# Fitting a nanobody to a helical face of RecA

How can one binder satisfy a surface that mixes oily and charged chemistry? The helices at this site present aromatic and aliphatic side chains, which favor burial, beside glutamates and glutamines, which need water or polar partners. The target is a sequence annotated as recombinase RecA from Ursidibacter maritimus, possibly a single domain.

Target: MKKFLTVFALTAGFSANVMAADFPKVCEEYFELAAEWLEKSGQQGEVQKAALDVIKQQFAEVPKDAQEEACKQALVEIKKALGK

Starting nanobody: EVQLVESGGGLVQAGGSLRLSCAASGFEGDKYNMYWYRQAPGKEREWVAAISYSGSIHYADSVKGRFTISRDNSKNTVYLQMNSLKPEDTAVYYCNVLDLGPSVIMKFYWGQGTQVTVSS

Here is the predicted structure of the unmutated complex.
């Protein structure tokens, strides 16, 4: 019975390349602050990591120049939200 | 609710032109970036073009000089003018929006896609 869960769920969607995506420095700063924001919103540990990983996976599809521009903007908004 | 409505796809002969539209609604504010992606049969989805809310524009090398992205802020609509179409441009074209507005955490939205078929 456990074969169905193990075979299907574990191999379906994850790639080391997605998890190792190389983002611009301003984007890494944004993701650090996003993790802080999520933690203050009551999401911790594995939940915080999973939610942030989904965001990073989708964002990795954006080309590098557009990533940097988006992260500069997003940094402004999240710093305001965090009182920084 | 956020909605993306794509239109303008169809069948066209090689060398022809099409204009795709993506109308966005339900966003709070105007700080969202818009992208076009495409997926050809049997291939992975690939990015095609981007336009930021501030007006910065980017293209994939395979479409530079043939495709033009633009937006009409009064209609919250982005366009993809596709000229000199080739059979290799045959794909489902997807509108994708990155919302950077009042949401602190980035949020992505996808349209349902519109088919573009280029015949020889």
């Amino acid at each position: 019975m456990k074969k169905f869960l193990t075979v299907f769920a574990l191999t379906a969607g994850f790639s080391a390349n997605v998890m190792a995506a190389d983002f611009p420095k301003v984007c890494e700063e944004y993701f650090e602050l996003a993790a802080e924001w999520l933690e203050k919103s009551g999401q911790q540990g594995e939940v915080q990591k999973a939610a942030l990983d989904v965001i990073k996976q989708q964002f990795a599809e954006v080309p590098k120049d557009a990533q940097e521009e988006a992260c500069k903007q997003a940094l402004v908004e999240i710093k305001k939200a965090l009182g920084k | 609710e956020v909605q993306l409505v794509e239109s303008g796809g169809g069948l066209v002969q090689a060398g022809g032109s099409l204009r795709l539209s993506c109308a966005a609604s339900g966003f709070e504010g105007d700080k969202y970036n818009m992208y076009w992606y495409r997926q050809a049969p049997g291939k992975e989805r690939e990015w095609v073009a981007a336009i930021s809310y501030s007006g910065s524009i980017h293209y994939a090398d395979s479409v530079k000089g043939r495709f033009t992205i633009s937006r009409d802020n009064s209609k919250n609509t982005v366009y993809l003018q596709m000229n000199s179409l080739k059979p290799e441009d045959t794909a489902v074209y997807y509108c994708n929006v990155l919302d950077l507005g009042p949401s602190v955490i980035m949020k992505f939205y996808w349209g349902q896609g519109t088919q573009v078929t280029v015949s020889s």

All structures and binding effects here are predicted by computation, not measured. Numbering runs sequentially along each chain rather than following an antibody scheme. Each step makes one or more replacements in the reference, the best binder so far.

## CDR3 and CDR2 against the helices

What does Val104→Gly do in the binder's CDR3?

Prediction: It outperforms the starting design in silico and becomes the reference. Valine rests against target Trp37, Ile78 and Ala81. Glycine gives up that packing and keeps only the backbone hydrogen bond to target Tyr30, while binder Ile105 loses touch with target Leu38. These contacts do not explain the gain, though glycine may let the loop bend more comfortably.

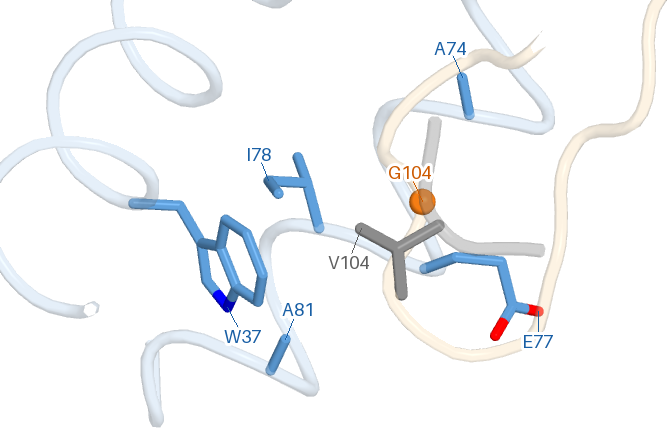
Val104→Gly near target Trp37, Ile78 and Ala81, with the old side chain gray, the new one orange and target residues blue. Here and below, any dashes link polar atoms that lie close in one sampled model; the text goes by what most predictions agree on, which may be fewer bonds.

How does His58→Tyr fare in CDR2?

Prediction: Computed affinity rises, and the replacement is kept. Both rings lie against target Asp65 and Ala66, but tyrosine also hydrogen-bonds to target Glu69. Its longer reach probably helps by bringing a hydroxyl to the carboxylate.

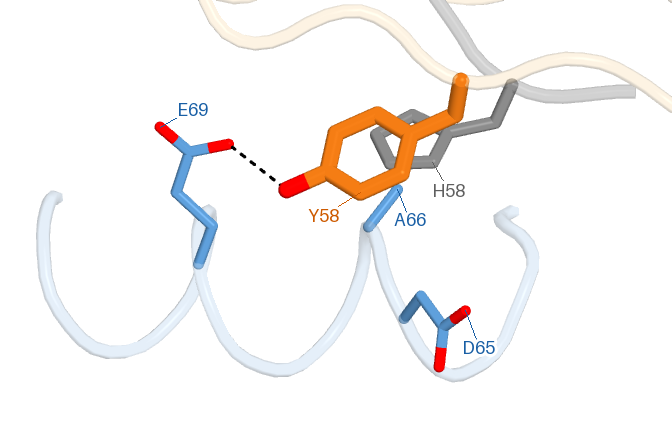
His58→Tyr with target Asp65, Ala66 and Glu69.

What follows from Ser103→Asp, Ile105→Met and Met106→Tyr together in CDR3?

Prediction: The trio outperforms the reference in silico and takes its place. Asp103 keeps serine's packing on target Trp37 and adds a hydrogen bond to it. Met105 touches target Ala34 and Trp37, as isoleucine does, and also reaches Leu38.

At position 106, methionine contacts target Tyr30, Ile55 and Phe59, with a backbone hydrogen bond to Tyr30. Tyrosine instead lies against Phe59, Ala70 and Ala74, hydrogen-bonding to Gln73 and the Ala70 backbone. Such a side chain plausibly suits a greasy patch with a polar rim, but no single replacement can take the credit.

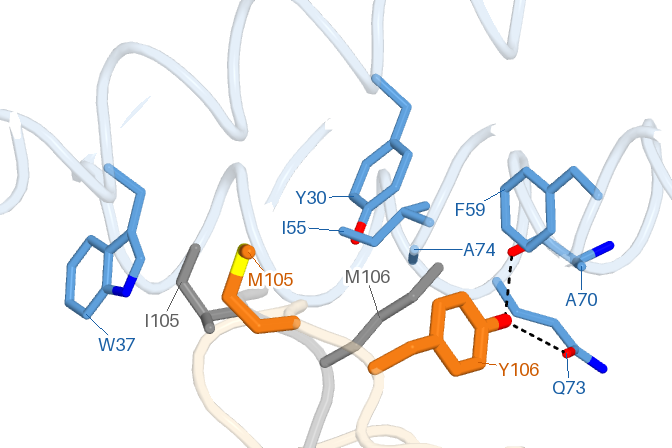
Met106→Tyr and Ile105→Met with target Tyr30, Trp37, Phe59, Ala70, Gln73 and Ala74.

## The far end of CDR3

What happens with Phe108→Tyr?

Prediction: Modelled affinity falls sharply. Phenylalanine sits against target Val54, Ile55 and Gln58, and tyrosine retains only the first two. The binder shifts, breaking the salt bridges from its Lys31 to target Glu77 and its Arg45 to target Glu61. The added hydroxyl may be hard to accommodate beside this largely nonpolar patch.

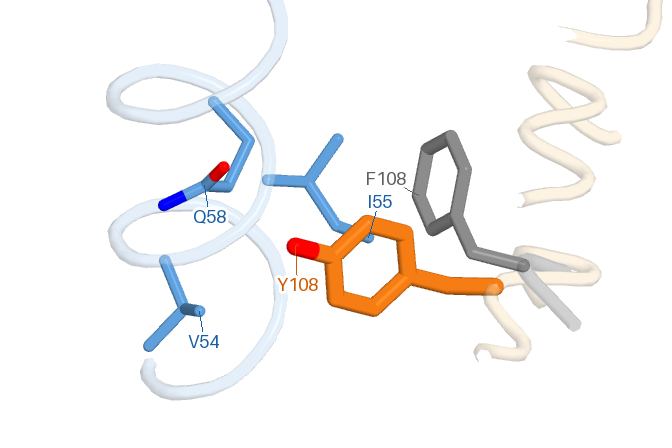
Phe108→Tyr with target Val54, Ile55 and Gln58.

How do Gly104→Asp and Tyr109→Leu fare as a pair?

Prediction: They underperform badly in silico. Asp104 lacks glycine's backbone hydrogen bond to target Tyr30, and position 109 has no stable contact before or after. The binder moves, and its Lys31 parts from target Glu77. A carboxylate may be unwelcome where valine once met hydrophobic residues, although the two replacements are not tested separately.

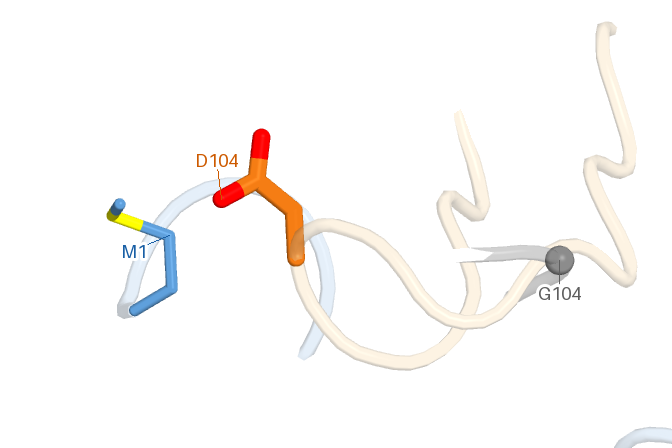
Gly104→Asp with target Met1, the reference binder overlaid on the variant's pose.

## Side chains across the three loops

What comes of combining Tyr35→Asn in CDR1, Tyr53→Thr in CDR2 and Leu98→Val in CDR3?

Prediction: The variant underperforms by a wide margin in silico, with no reliable placement on the target. In the reference, Tyr35 covers target Val62, Tyr53 leans on Gln73, and Leu98 grazes Gln58 and Phe59. Shrinking all three may remove too much supporting surface, but the new contacts cannot be read.

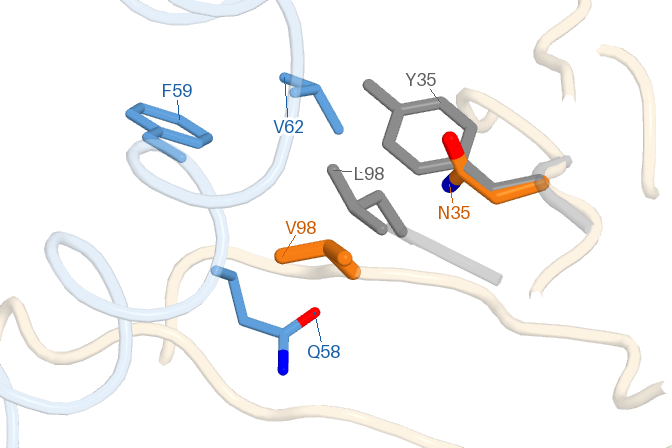
Tyr35→Asn and Leu98→Val with target Gln58, Phe59 and Val62, the variant overlaid on the reference pose.

What about Tyr53→Phe alone?

Prediction: Computed affinity is essentially unchanged, so the reference stays. Either ring rests on target Gln73, suggesting that the hydroxyl contributes little.

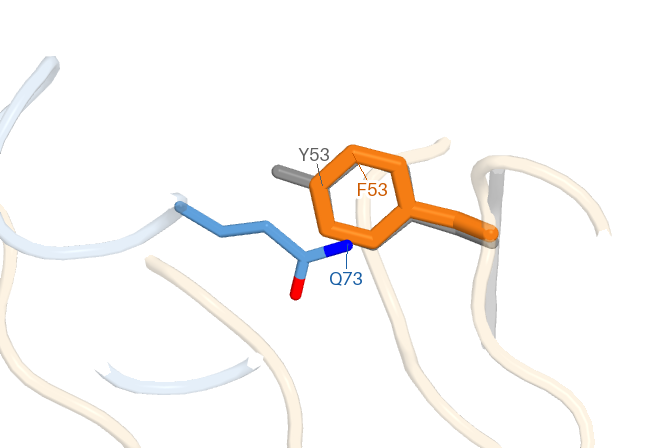
Tyr53→Phe with target Gln73.

## The patch around target Ile55

What does Phe108→Ser do?

Prediction: Expected affinity falls. Serine trades the ring's packing on target Val54, Ile55 and Gln58 for a hydrogen bond to Gln58. The binder shifts, and its Lys31 and Leu100 both lose target Glu77. New polar contacts apparently fail to make up for these losses.

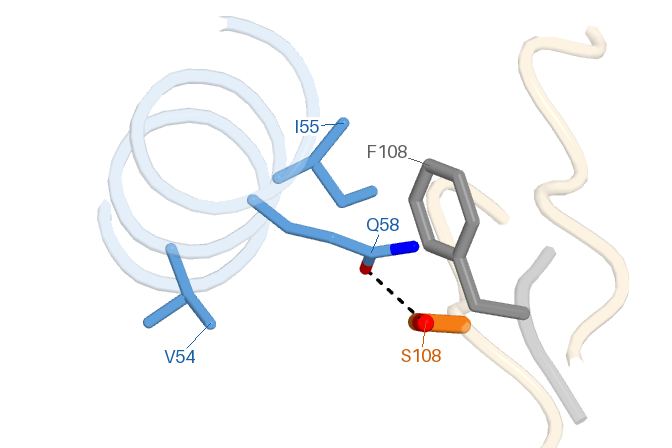
Phe108→Ser with target Val54, Ile55 and Gln58.

And Phe108→Thr?

Prediction: This too underperforms in silico. Threonine hydrogen-bonds to target Gln58, but its extra methyl recovers none of the ring's packing. The binder again moves and loses the same contacts with target Glu77.

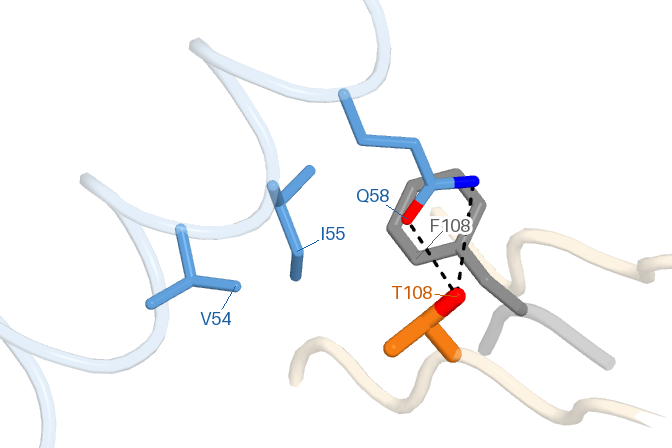
Phe108→Thr with target Val54, Ile55 and Gln58.

What is the effect of Phe108→Leu?

Prediction: Modelled affinity drops steeply. Leucine only brushes target Thr6, Phe8, Val54 and Gln58, and leaves Ile55. The binder is displaced, losing its salt bridges to target Glu61 and Glu77. Hydrophobic character alone seems insufficient to hold this reference in position.

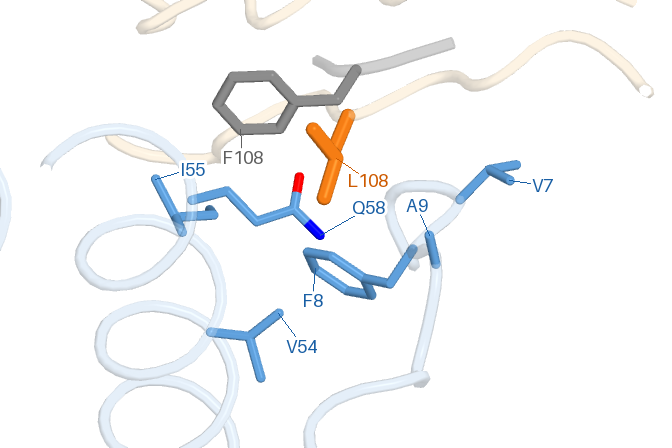
Phe108→Leu with target Phe8, Val54, Ile55 and Gln58.

## The CDR2 face and the CDR3 flank

How do Tyr53→Val and Tyr58→Val fare together in CDR2?

Prediction: The pair underperforms heavily in silico. Val53 still meets target Gln73, but Val58 merely skims target Pro63, giving up the packing on Asp65 and Ala66 and the hydrogen bond to Glu69. That points toward position 58, without isolating it.

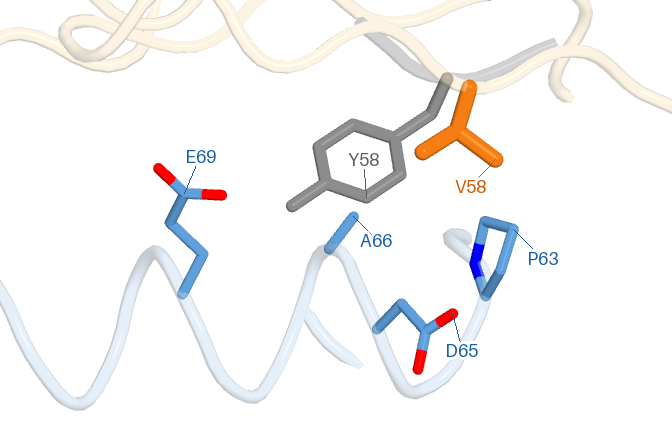
Tyr58→Val with target Pro63, Asp65, Ala66 and Glu69.

What does Tyr109→His do in CDR3?

Prediction: The variant runs about level with the reference in silico and is not adopted. Neither side chain makes a lasting contact with the target, which probably explains the indifference.

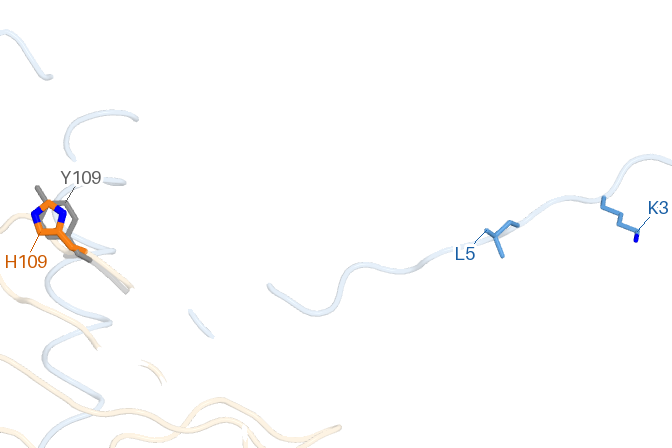
Tyr109→His with target Lys3 and Leu5.

What happens next door with Phe108→Met?

Prediction: Computed affinity falls a long way. Methionine retains target Ile55 and Gln58 but misses Val54, and the binder shifts out of its salt bridges to target Glu61 and Glu77. A flexible chain may brace this arrangement less well than the ring does.

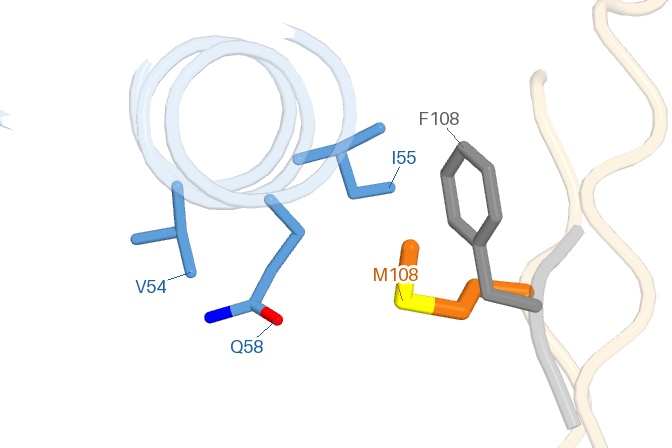
Phe108→Met with target Val54, Ile55 and Gln58.

What follows from Tyr58→Thr in CDR2 with Asp103→Glu and Tyr106→Ala in CDR3?

Prediction: The combination greatly underperforms in silico and yields no trustworthy bound arrangement. It removes the ring that bonds to target Glu69, lengthens the acid that bonds to Trp37, and strips away the ring against Phe59, Ala70 and Ala74. Any of these could contribute.

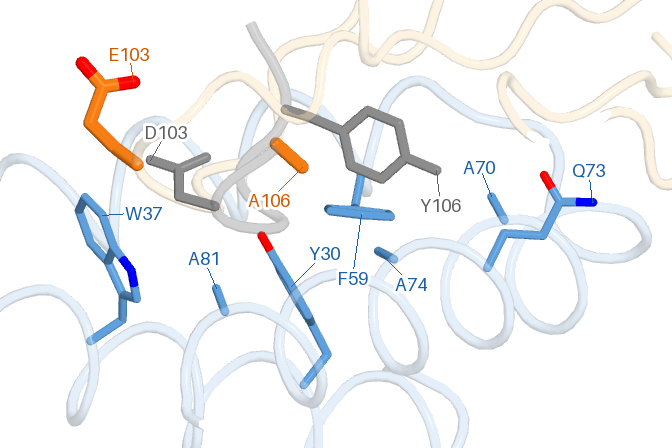
Tyr106→Ala and Asp103→Glu with target Trp37, Phe59, Ala70, Gln73 and Ala74.

How does Tyr58→Lys fare?

Prediction: Expected affinity falls. Lysine keeps the packing on target Asp65 and Ala66 and forms a salt bridge with Asp65, but the hydrogen bond to Glu69 disappears. Binder Phe108 also loses target Val54. The charge pair may be worth less than tyrosine's combination of a rigid ring and a well-placed hydroxyl.

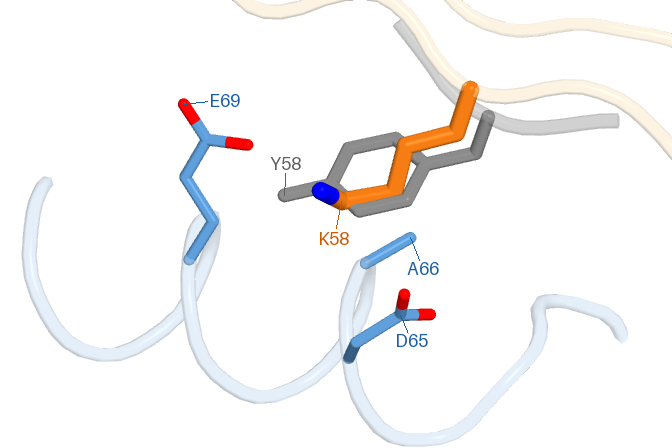
Tyr58→Lys with target Asp65, Ala66 and Glu69.

What comes of Ser52→Tyr in CDR2 together with Phe108→Leu in CDR3?

Prediction: The pair outperforms the reference in silico and is carried forward. Serine offers a hydrogen bond to target Glu69, whereas tyrosine spreads over Ala66, Glu69 and Ala70 and bonds to the Ala66 backbone. Leu108 lacks phenylalanine's contact with target Val54 but sits against Ile55 and Gln58, and binder Tyr37 and Asn96 gain hydrogen bonds to Gln58.

The same leucine fares far worse alone, so Tyr52 makes the difference, perhaps by steadying an orientation in which leucine fits. Whether leucine adds anything is unknown, because Tyr52 is never tried without it.

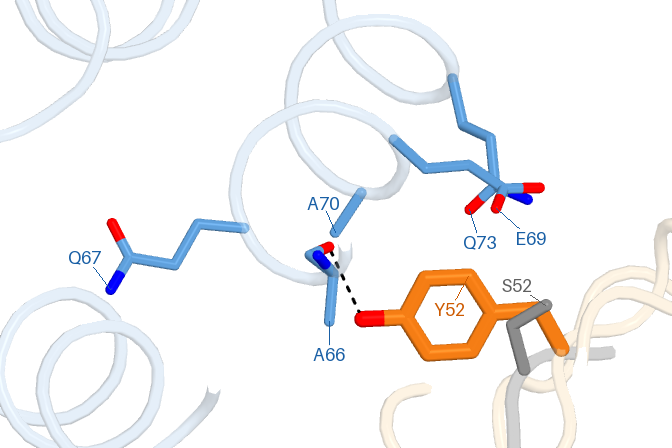
Ser52→Tyr with target Ala66, Glu69, Ala70 and Gln73.

## What this target asks of a binder

The best design overall carries Tyr52, Tyr58, Asp103, Gly104, Met105, Tyr106 and Leu108. It far outperforms the starting nanobody in silico, and its interface is modelled with confidence.

Final nanobody: EVQLVESGGGLVQAGGSLRLSCAASGFEGDKYNMYWYRQAPGKEREWVAAIYYSGSIYYADSVKGRFTISRDNSKNTVYLQMNSLKPEDTAVYYCNVLDLGPDGMYKLYWGQGTQVTVSS

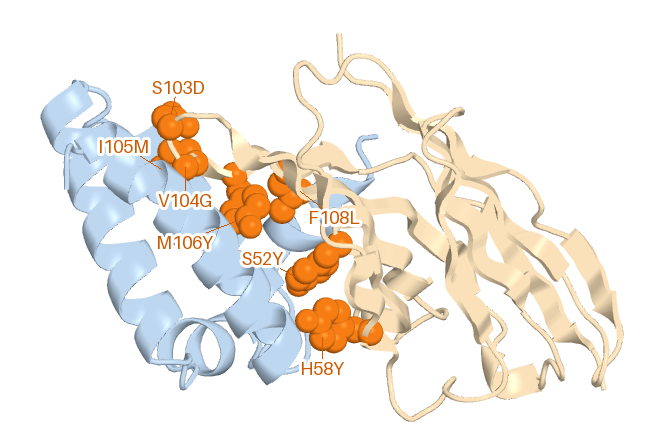
The final complex, with the target pale blue, the binder pale orange and side chains that differ from the start as orange spheres.

In CDR2, the predictions favor tyrosines at 52 and 58, which combine packing with hydrogen bonds around target Ala66 and Glu69. Position 53 accepts either tyrosine or phenylalanine against target Gln73.

In CDR3, they favor glycine at 104 and, as a group, Asp103 and Met105 against target Trp37 with Tyr106 against Phe59, Ala70 and Gln73. Position 108 is best served by nonpolar packing on target Ile55 and Gln58, from phenylalanine or, alongside Tyr52, leucine. Position 109 tolerates histidine and appears to matter little.

The favored design also keeps the salt bridges from binder Lys31 to target Glu77 and from binder Arg45 to target Glu61. Every variant that shifts loses the first and has lower predicted affinity. The predictions argue against hydroxyl-bearing residues or methionine at 108, lysine at 58, Asp104 paired with Leu109, and shrinking several contacting aromatics at once.